A phenylalanine on a helix of the target sits in the middle of this binding site, ringed by side chains from the binder. The target is an HPt domain-containing protein from Pseudomonas, possibly just one domain of it, and the binder is a nanobody of 120 residues.

Target sequence: MDAHVDKAVIAGLKDFMGDQYPVLLDAYLVDSDQRIALAEQAIAEHDMAALSLAIHSFKGSCGNIGALELARLCLELELAVDQQSQPMIDAVFTQIKTELAAVKSIFLLEIQASST

Starting nanobody: QVQLQESGGGLVQPGGSLRLSCAASGSISSPNYMGWYRQTPGNQRELVATISSGGSTFYADSLKGRFTISRENAENTVYLQMNSLKPEDTAIYYCKYLKITYGEPPPSYWGQGTQVTVSS

In silico complex, binder last:
């Protein structure tokens, strides 16, 4: 199994979504960028309620698409917010961005393969 | 095991509307996806619309915006509102449930289908 995405979930979604599978992946990537932007703004403004809301929503999307490490990191960020630990918030958010870059690389290749 | 019961099919004239329902029961869990497929004789089932347990919707490109999928999570029920129906929409409509599981193939379940007939 790939450490970034669950291949069994992805195969199941590809079968379930048919021609809409690339649309599903693209919608996830667009939503991901929006959630990260909201989280960055929330961190910069010290708005923990907005941060928690953005990350909670993103965690759900990650679970739905089988991005399990990303979902785990989102949970860690929620816990860091609950503990009011700014060093943990910063560290975990950096890990989230790194992991998302890896997931995006995988999904962009999947989208490109579907268009050839 | 998940059981699906479709309802709401029938005979309708072109331009008419129908609302299909699909109630899921049994081993329901989140996350999941539910959706509608349709099949004409001699052809494979084709996607109509899907909706995630979080409410995200996806529609087959061929629908031209005439159909709307929605769900009521408290009752594990999905709906398909079909407007401006055309004879080419005549098909058996099937509900499908995809249970998201990790580390193993996600199981999926089909309903028995409900007939929609659009006849001039």

Numbering runs sequentially along each chain, without an antibody scheme. All structures and outcomes here are computed, and none has been confirmed by experiment.

That phenylalanine is the target's Phe16, and binder residues Tyr33, Tyr37, Thr50, Lys96 and Leu98 surround it. To one side, CDR2 covers the target's Met17, Val23 and Leu24. Elsewhere, CDR3 lies across the target's Ala8, Val9 and Gly12, while CDR1 meets its Asn64. Mutations are always in the binder, and each candidate is made from the running best and compared with it.

The first candidate carries P106L in CDR3, where the proline rests against the target's Ala8, Val9 and Gly12. It ranks higher and becomes the running best. Leucine touches the same residues, so the contacts alone do not explain the gain. Its branched, nonpolar side chain may fill the shallow surface left by these small residues more fully.

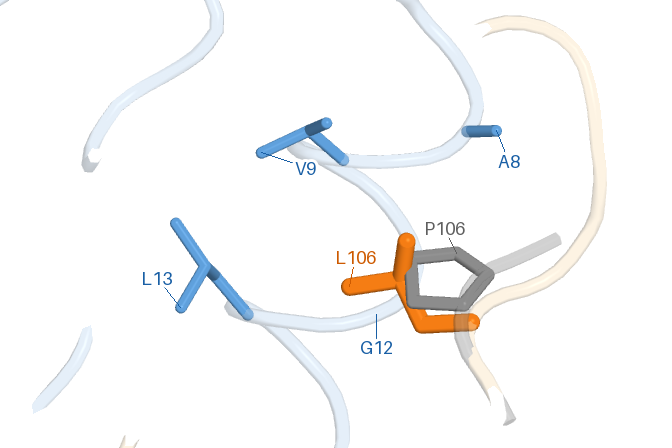
P106L beside Ala8, Val9 and Gly12, with the old side chain gray, the new one orange and target residues blue. Here and below, any dashes link polar atoms that lie close in one sampled model; the description keeps to bonds found in a majority of the models.

Y102N replaces a CDR3 tyrosine that lies against the target's Asp6, Val9 and Leu68 and hydrogen-bonds to the backbone of its Gly63. The modelled interface deteriorates. Asparagine only grazes Asp6 and Leu68, and the binder's neighboring Gly103 loses its backbone hydrogen bond to Asp6. The short amide probably cannot span the space the ring occupied.

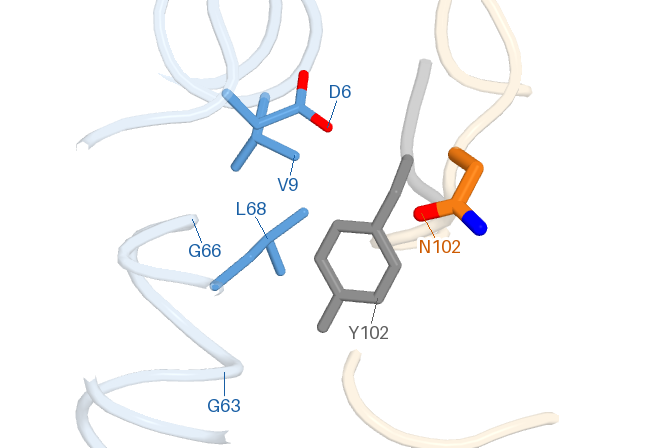
Y102N near the target's Asp6, Val9, Gly63 and Leu68.

Y102K puts a long, positively charged side chain in place of the same tyrosine. This candidate also ranks lower. Lysine hardly reaches the target's Asp6 and Leu68, forms no salt bridge with the aspartate, and the Gly103 bond again disappears. Length and charge seem poor substitutes for a broad ring with a hydroxyl at its tip.

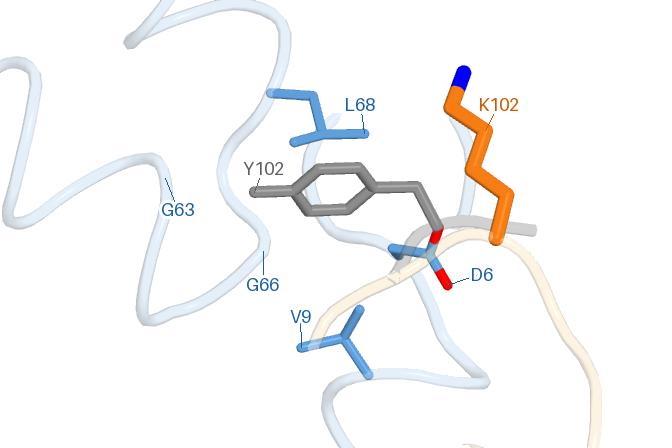
Y102K near the target's Asp6, Val9, Gly63 and Leu68.

The next candidate combines P31R and Y33L in CDR1 with Y102P. Pro31 touches the target's Asn64, Tyr33 covers its Leu13 and Phe16, and Tyr102 has the contacts just described. The result ranks far lower. Arg31 gains hydrogen bonds to Asn64 and the Gly60 backbone, but Leu33 retains only Phe16 and Pro102 only Leu68. Losing Tyr102 is a plausible cause, given the single mutations, though the other changes may contribute.

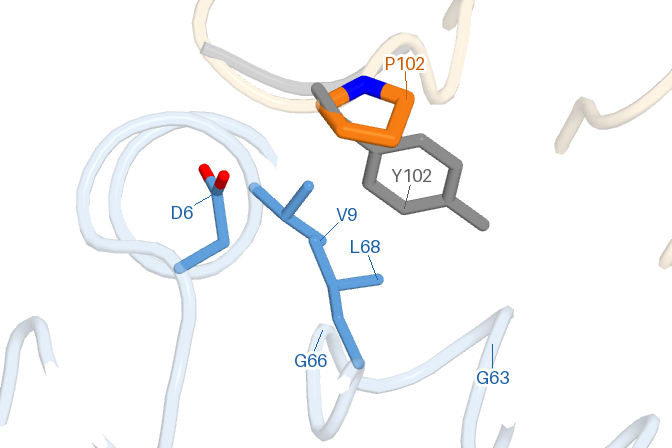
Y102P near the target's Asp6, Val9, Gly63 and Leu68.

S52N enlarges a CDR2 serine that just brushes the target's Asn64. It ranks below the running best. Asparagine makes equally faint contact, and the binder's Asp61 loses a hydrogen bond to the target's Gln20. The local contacts offer no clear reason for the drop.

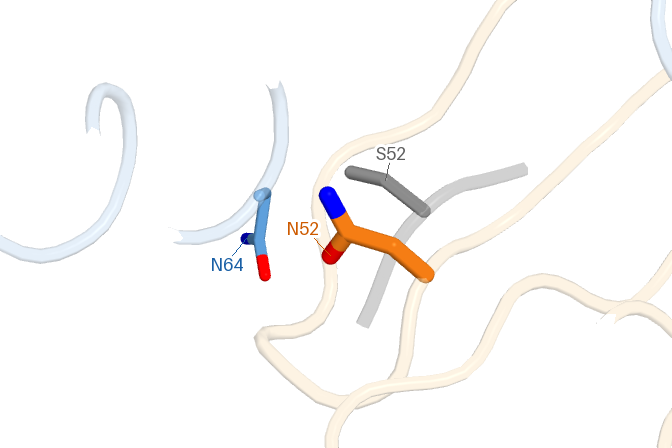
S52N beside the target's Asn64.

F58P, Y102R and L106Y come together. Phe58 in CDR2 lies on the target's Met17, Val23, Leu24 and Ala27, Tyr102 spans Val9 and Leu68, and Leu106 covers Ala8, Val9 and Gly12. The modelled interface deteriorates sharply, and the binder can no longer be placed reliably. Disturbing several hydrophobic contacts at once may simply be too much.

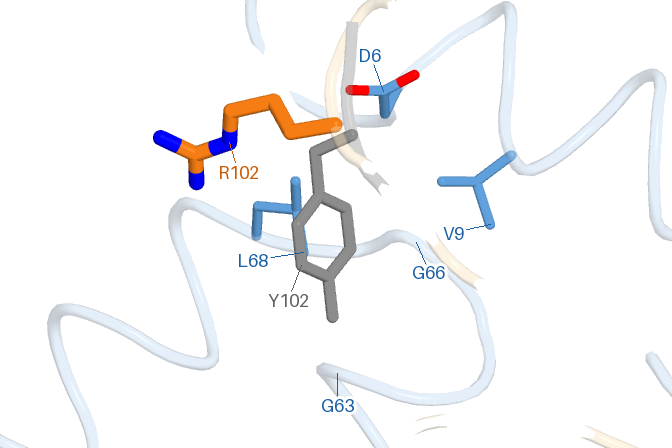
Y102R near the target's Asp6, Val9, Gly63 and Leu68.

Another candidate joins Y33L and L98M with L106P, which restores the original proline. Tyr33 and Leu98 both touch the target's Phe16, with Tyr33 also on Leu13, while Leu106 sits on the Val9 patch. It falls far down the ranking. Met98 adds Gly12, but Leu33 gives up Leu13, Pro106 keeps only Gly12, and the binder's Ile100 leaves Val9. Uncovering Val9 probably accounts for part of the loss.

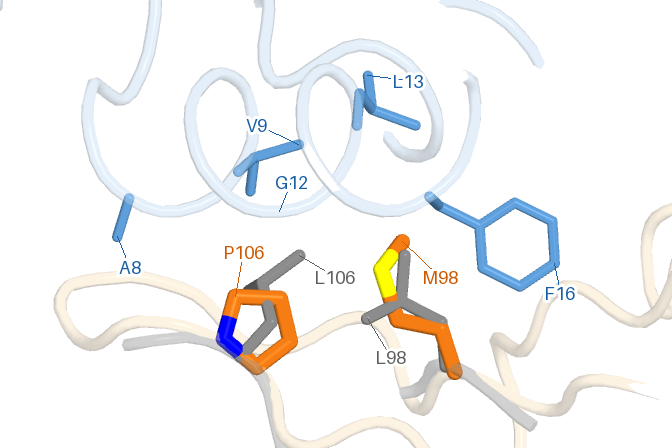
L106P and L98M along the target's Ala8, Val9, Gly12, Leu13 and Phe16.

M34L, F58S and L106F alter a CDR1 methionine at the fringe of the target's Phe16, the ring over its Met17 and Val23, and the leucine on its Val9. This set ranks much lower, with no trustworthy binding arrangement. Serine would leave a greasy patch bare and phenylalanine might crowd the helix, but these effects cannot be separated.

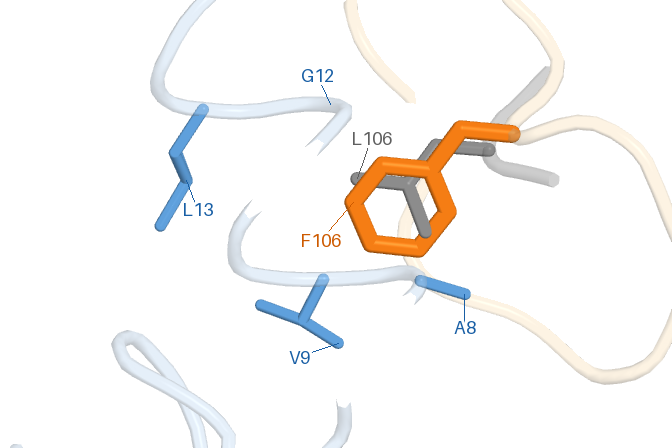
L106F, laid onto the earlier design's pose, by the target's Ala8, Val9 and Gly12.

P31T, G54S and K96I follow. Pro31 touches the target's Asn64, Gly54 in CDR2 has no steady partner, and Lys96 in CDR3 leans on the target's Phe16. The ranking is essentially unchanged, so the running best stays. Thr31 and Ile96 keep their predecessors' contacts, Ser54 reaches the target's Gly60, and the binder's Ser53 hydrogen-bonds to Asn64. Added contacts need not bring a net gain.

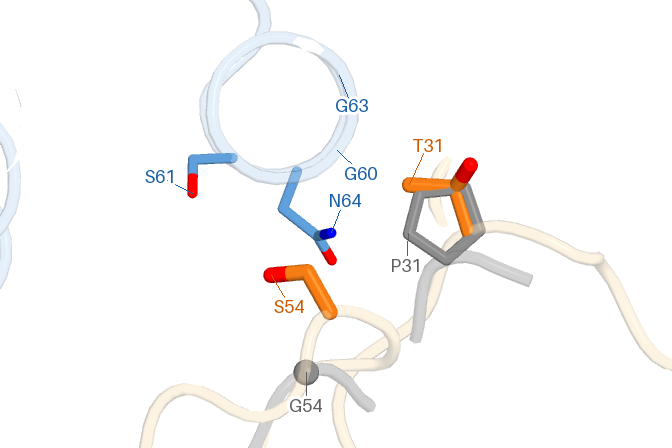
P31T and G54S near the target's Gly60, Gly63 and Asn64.

P31R, S52N and G54D all lie around the target's Asn64, which Pro31 touches and Ser52 skims, while Gly54 makes no lasting contact. The modelled interface improves, and all three mutations are carried forward. Arg31 hydrogen-bonds to Asn64 and the Gly60 backbone, and Asp54 also bonds to Asn64, whereas Asn52 remains marginal. An amide and exposed backbone suit such polar partners. Since S52N alone ranks lower, the gain probably involves the other two mutations or the combination.

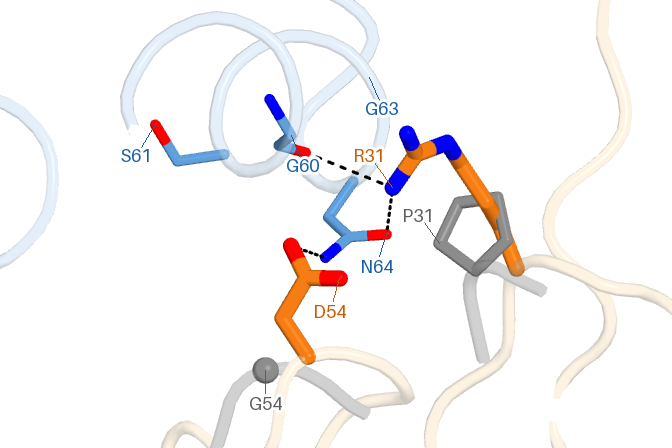
P31R and G54D around the target's Gly60, Gly63 and Asn64.

G35R, F58Y and G103N come next. Gly35 in CDR1 is just within reach of the target's Phe16, Phe58 now rests on its Met17 and Val23, and the Gly103 backbone bonds to its Asp6. The candidate ranks far lower, and its position on the target is uncertain. Arginine may not fit beside Phe16, although the added hydroxyl or the less flexible loop could also matter.

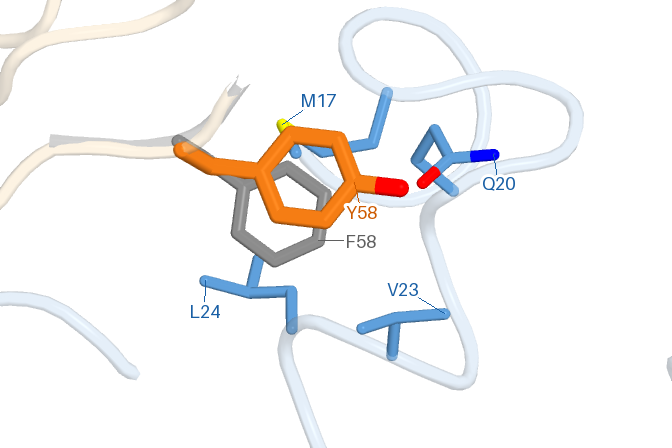
F58Y, laid onto the earlier design's pose, by the target's Met17, Gln20, Val23 and Leu24.

F58W, K96F and E104W introduce large aromatic side chains. Phe58 covers the target's Met17 and Val23, Lys96 touches Phe16 and in this running best forms a salt bridge with Asp15, and Glu104 in CDR3 grazes Ala8. The modelled interface deteriorates severely, leaving no dependable structure of the complex. Excess bulk is a reasonable suspect, as is removing the lysine's charge.

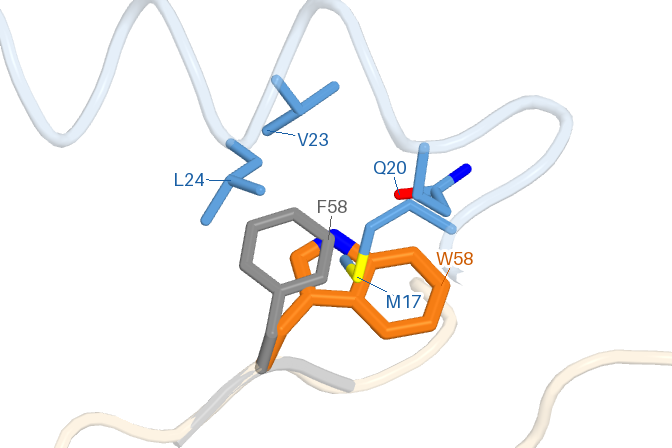
F58W, laid onto the earlier design's pose, by the target's Met17, Gln20, Val23 and Leu24.

Y33L is now combined with F58E and L106Y. Tyr33 touches the target's Leu13, Phe16 and Asn64 and bonds to the Asn64 backbone, while Phe58 and Leu106 hold their hydrophobic patches. Again the rank is far lower and the placement unreliable. A carboxylate would be a poor match for Met17 and Val23, though no single mutation can be blamed.

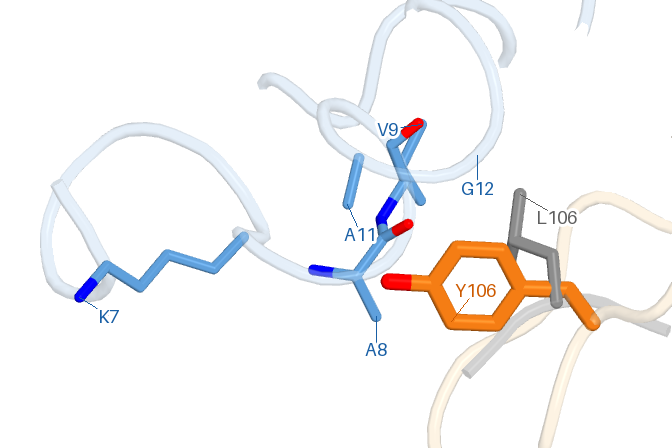
L106Y, laid onto the earlier design's pose, by the target's Ala8, Val9 and Gly12.

Y102F, G103H and L106F all fall in CDR3, changing the tyrosine bonded to the target's Gly63, the glycine bonded to its Asp6 and the leucine over its Val9. This candidate ranks lower. Phe102 preserves the packing but lacks the hydrogen bond, His103 adds a bond to Asp6, and Phe106 makes no steady contact. The losses at 102 and 106 appear to outweigh what histidine brings.

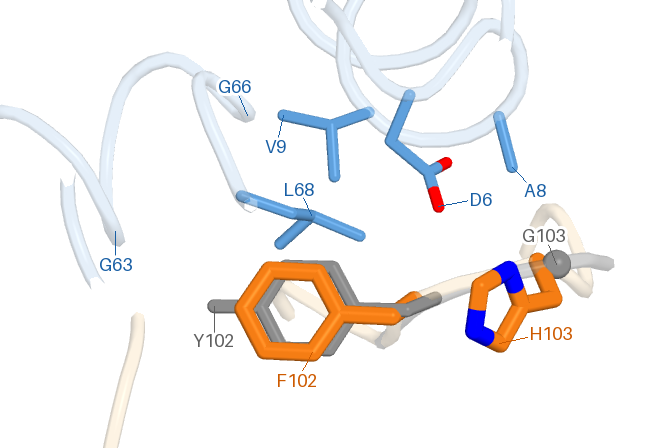
Y102F and G103H near the target's Asp6, Val9, Gly63 and Leu68.

Y33L, T57P and L98M are tried together. Tyr33 and Leu98 share the target's Leu13 and Phe16, Tyr33 also engages Asn64, and Thr57 in CDR2 has no steady contact. The candidate ranks higher and takes over as the running best. Leu33 keeps only Phe16, Met98 extends across Gly12, Leu13 and Phe16, and the binder's Asn52 settles against Asn64. Flexible methionine may follow the helix more closely, while Pro57, still off the target, might stiffen its loop. Y33L and L98M ranked far lower alongside L106P in an earlier background, so their value seems to depend on context.

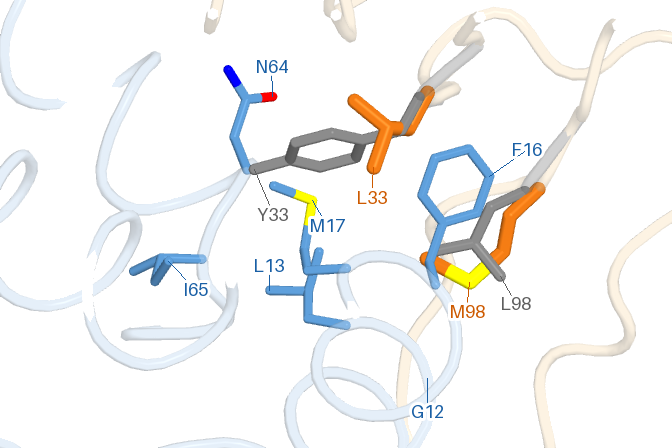
Y33L and L98M around the target's Gly12, Leu13, Phe16 and Asn64.

G35R, Y97F and L106Y change a glycine and a CDR3 tyrosine that each skim the target's Phe16, plus the leucine now touching only its Val9. The modelled interface deteriorates greatly, and no convincing complex emerges. Crowding by arginine or by the new tyrosine would fit the earlier results, but remains an inference.

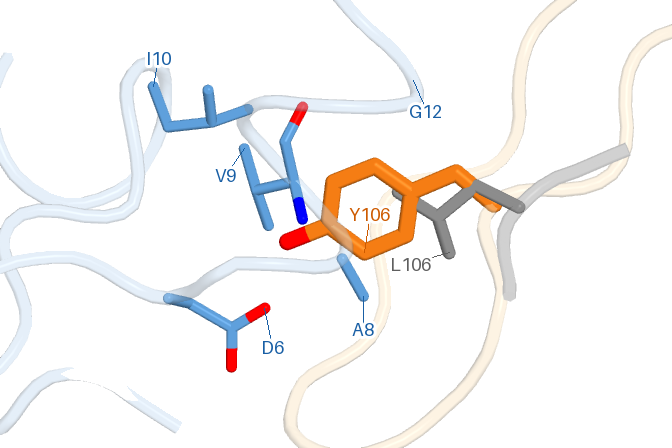
L106Y, laid onto the earlier design's pose, by the target's Ala8, Val9 and Gly12.

The best design overall carries P31R, Y33L, S52N, G54D, T57P, L98M and P106L. It ranks far higher than the starting nanobody, and its interface is predicted with confidence.

Final sequence: QVQLQESGGGLVQPGGSLRLSCAASGSISSRNLMGWYRQTPGNQRELVATINSDGSPFYADSLKGRFTISRENAENTVYLQMNSLKPEDTAIYYCKYMKITYGEPLPSYWGQGTQVTVSS

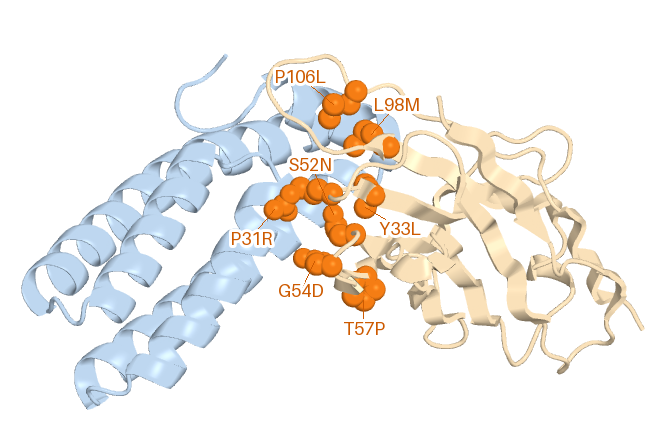
The final complex, with the target pale blue, the binder pale orange and side chains that differ from the start as orange spheres.

The predictions favor a binder that encloses the target's Phe16 with moderately sized side chains: Leu33, Thr50, Met98 and the nonpolar stem of Lys96, with Tyr37 bonding to the Phe16 backbone. At the polar edge formed by the target's Gly60 and Asn64, they favor hydrogen-bonding partners such as Arg31 and Asp54, although these gained only as part of a group.

The clearest preferences come from single mutations. Leucine at binder position 106 does better than proline over the target's Val9. Tyrosine at 102, which covers Val9 and Leu68 while bonding to the Gly63 backbone, does better than asparagine or lysine. Phe58 also looks worth keeping against the target's Met17, Val23 and Leu24, since every candidate replacing it ranks far lower, albeit always with other changes. On similarly combined evidence, the predictions advise against aromatic rings at 106 and against arginine in place of Gly35.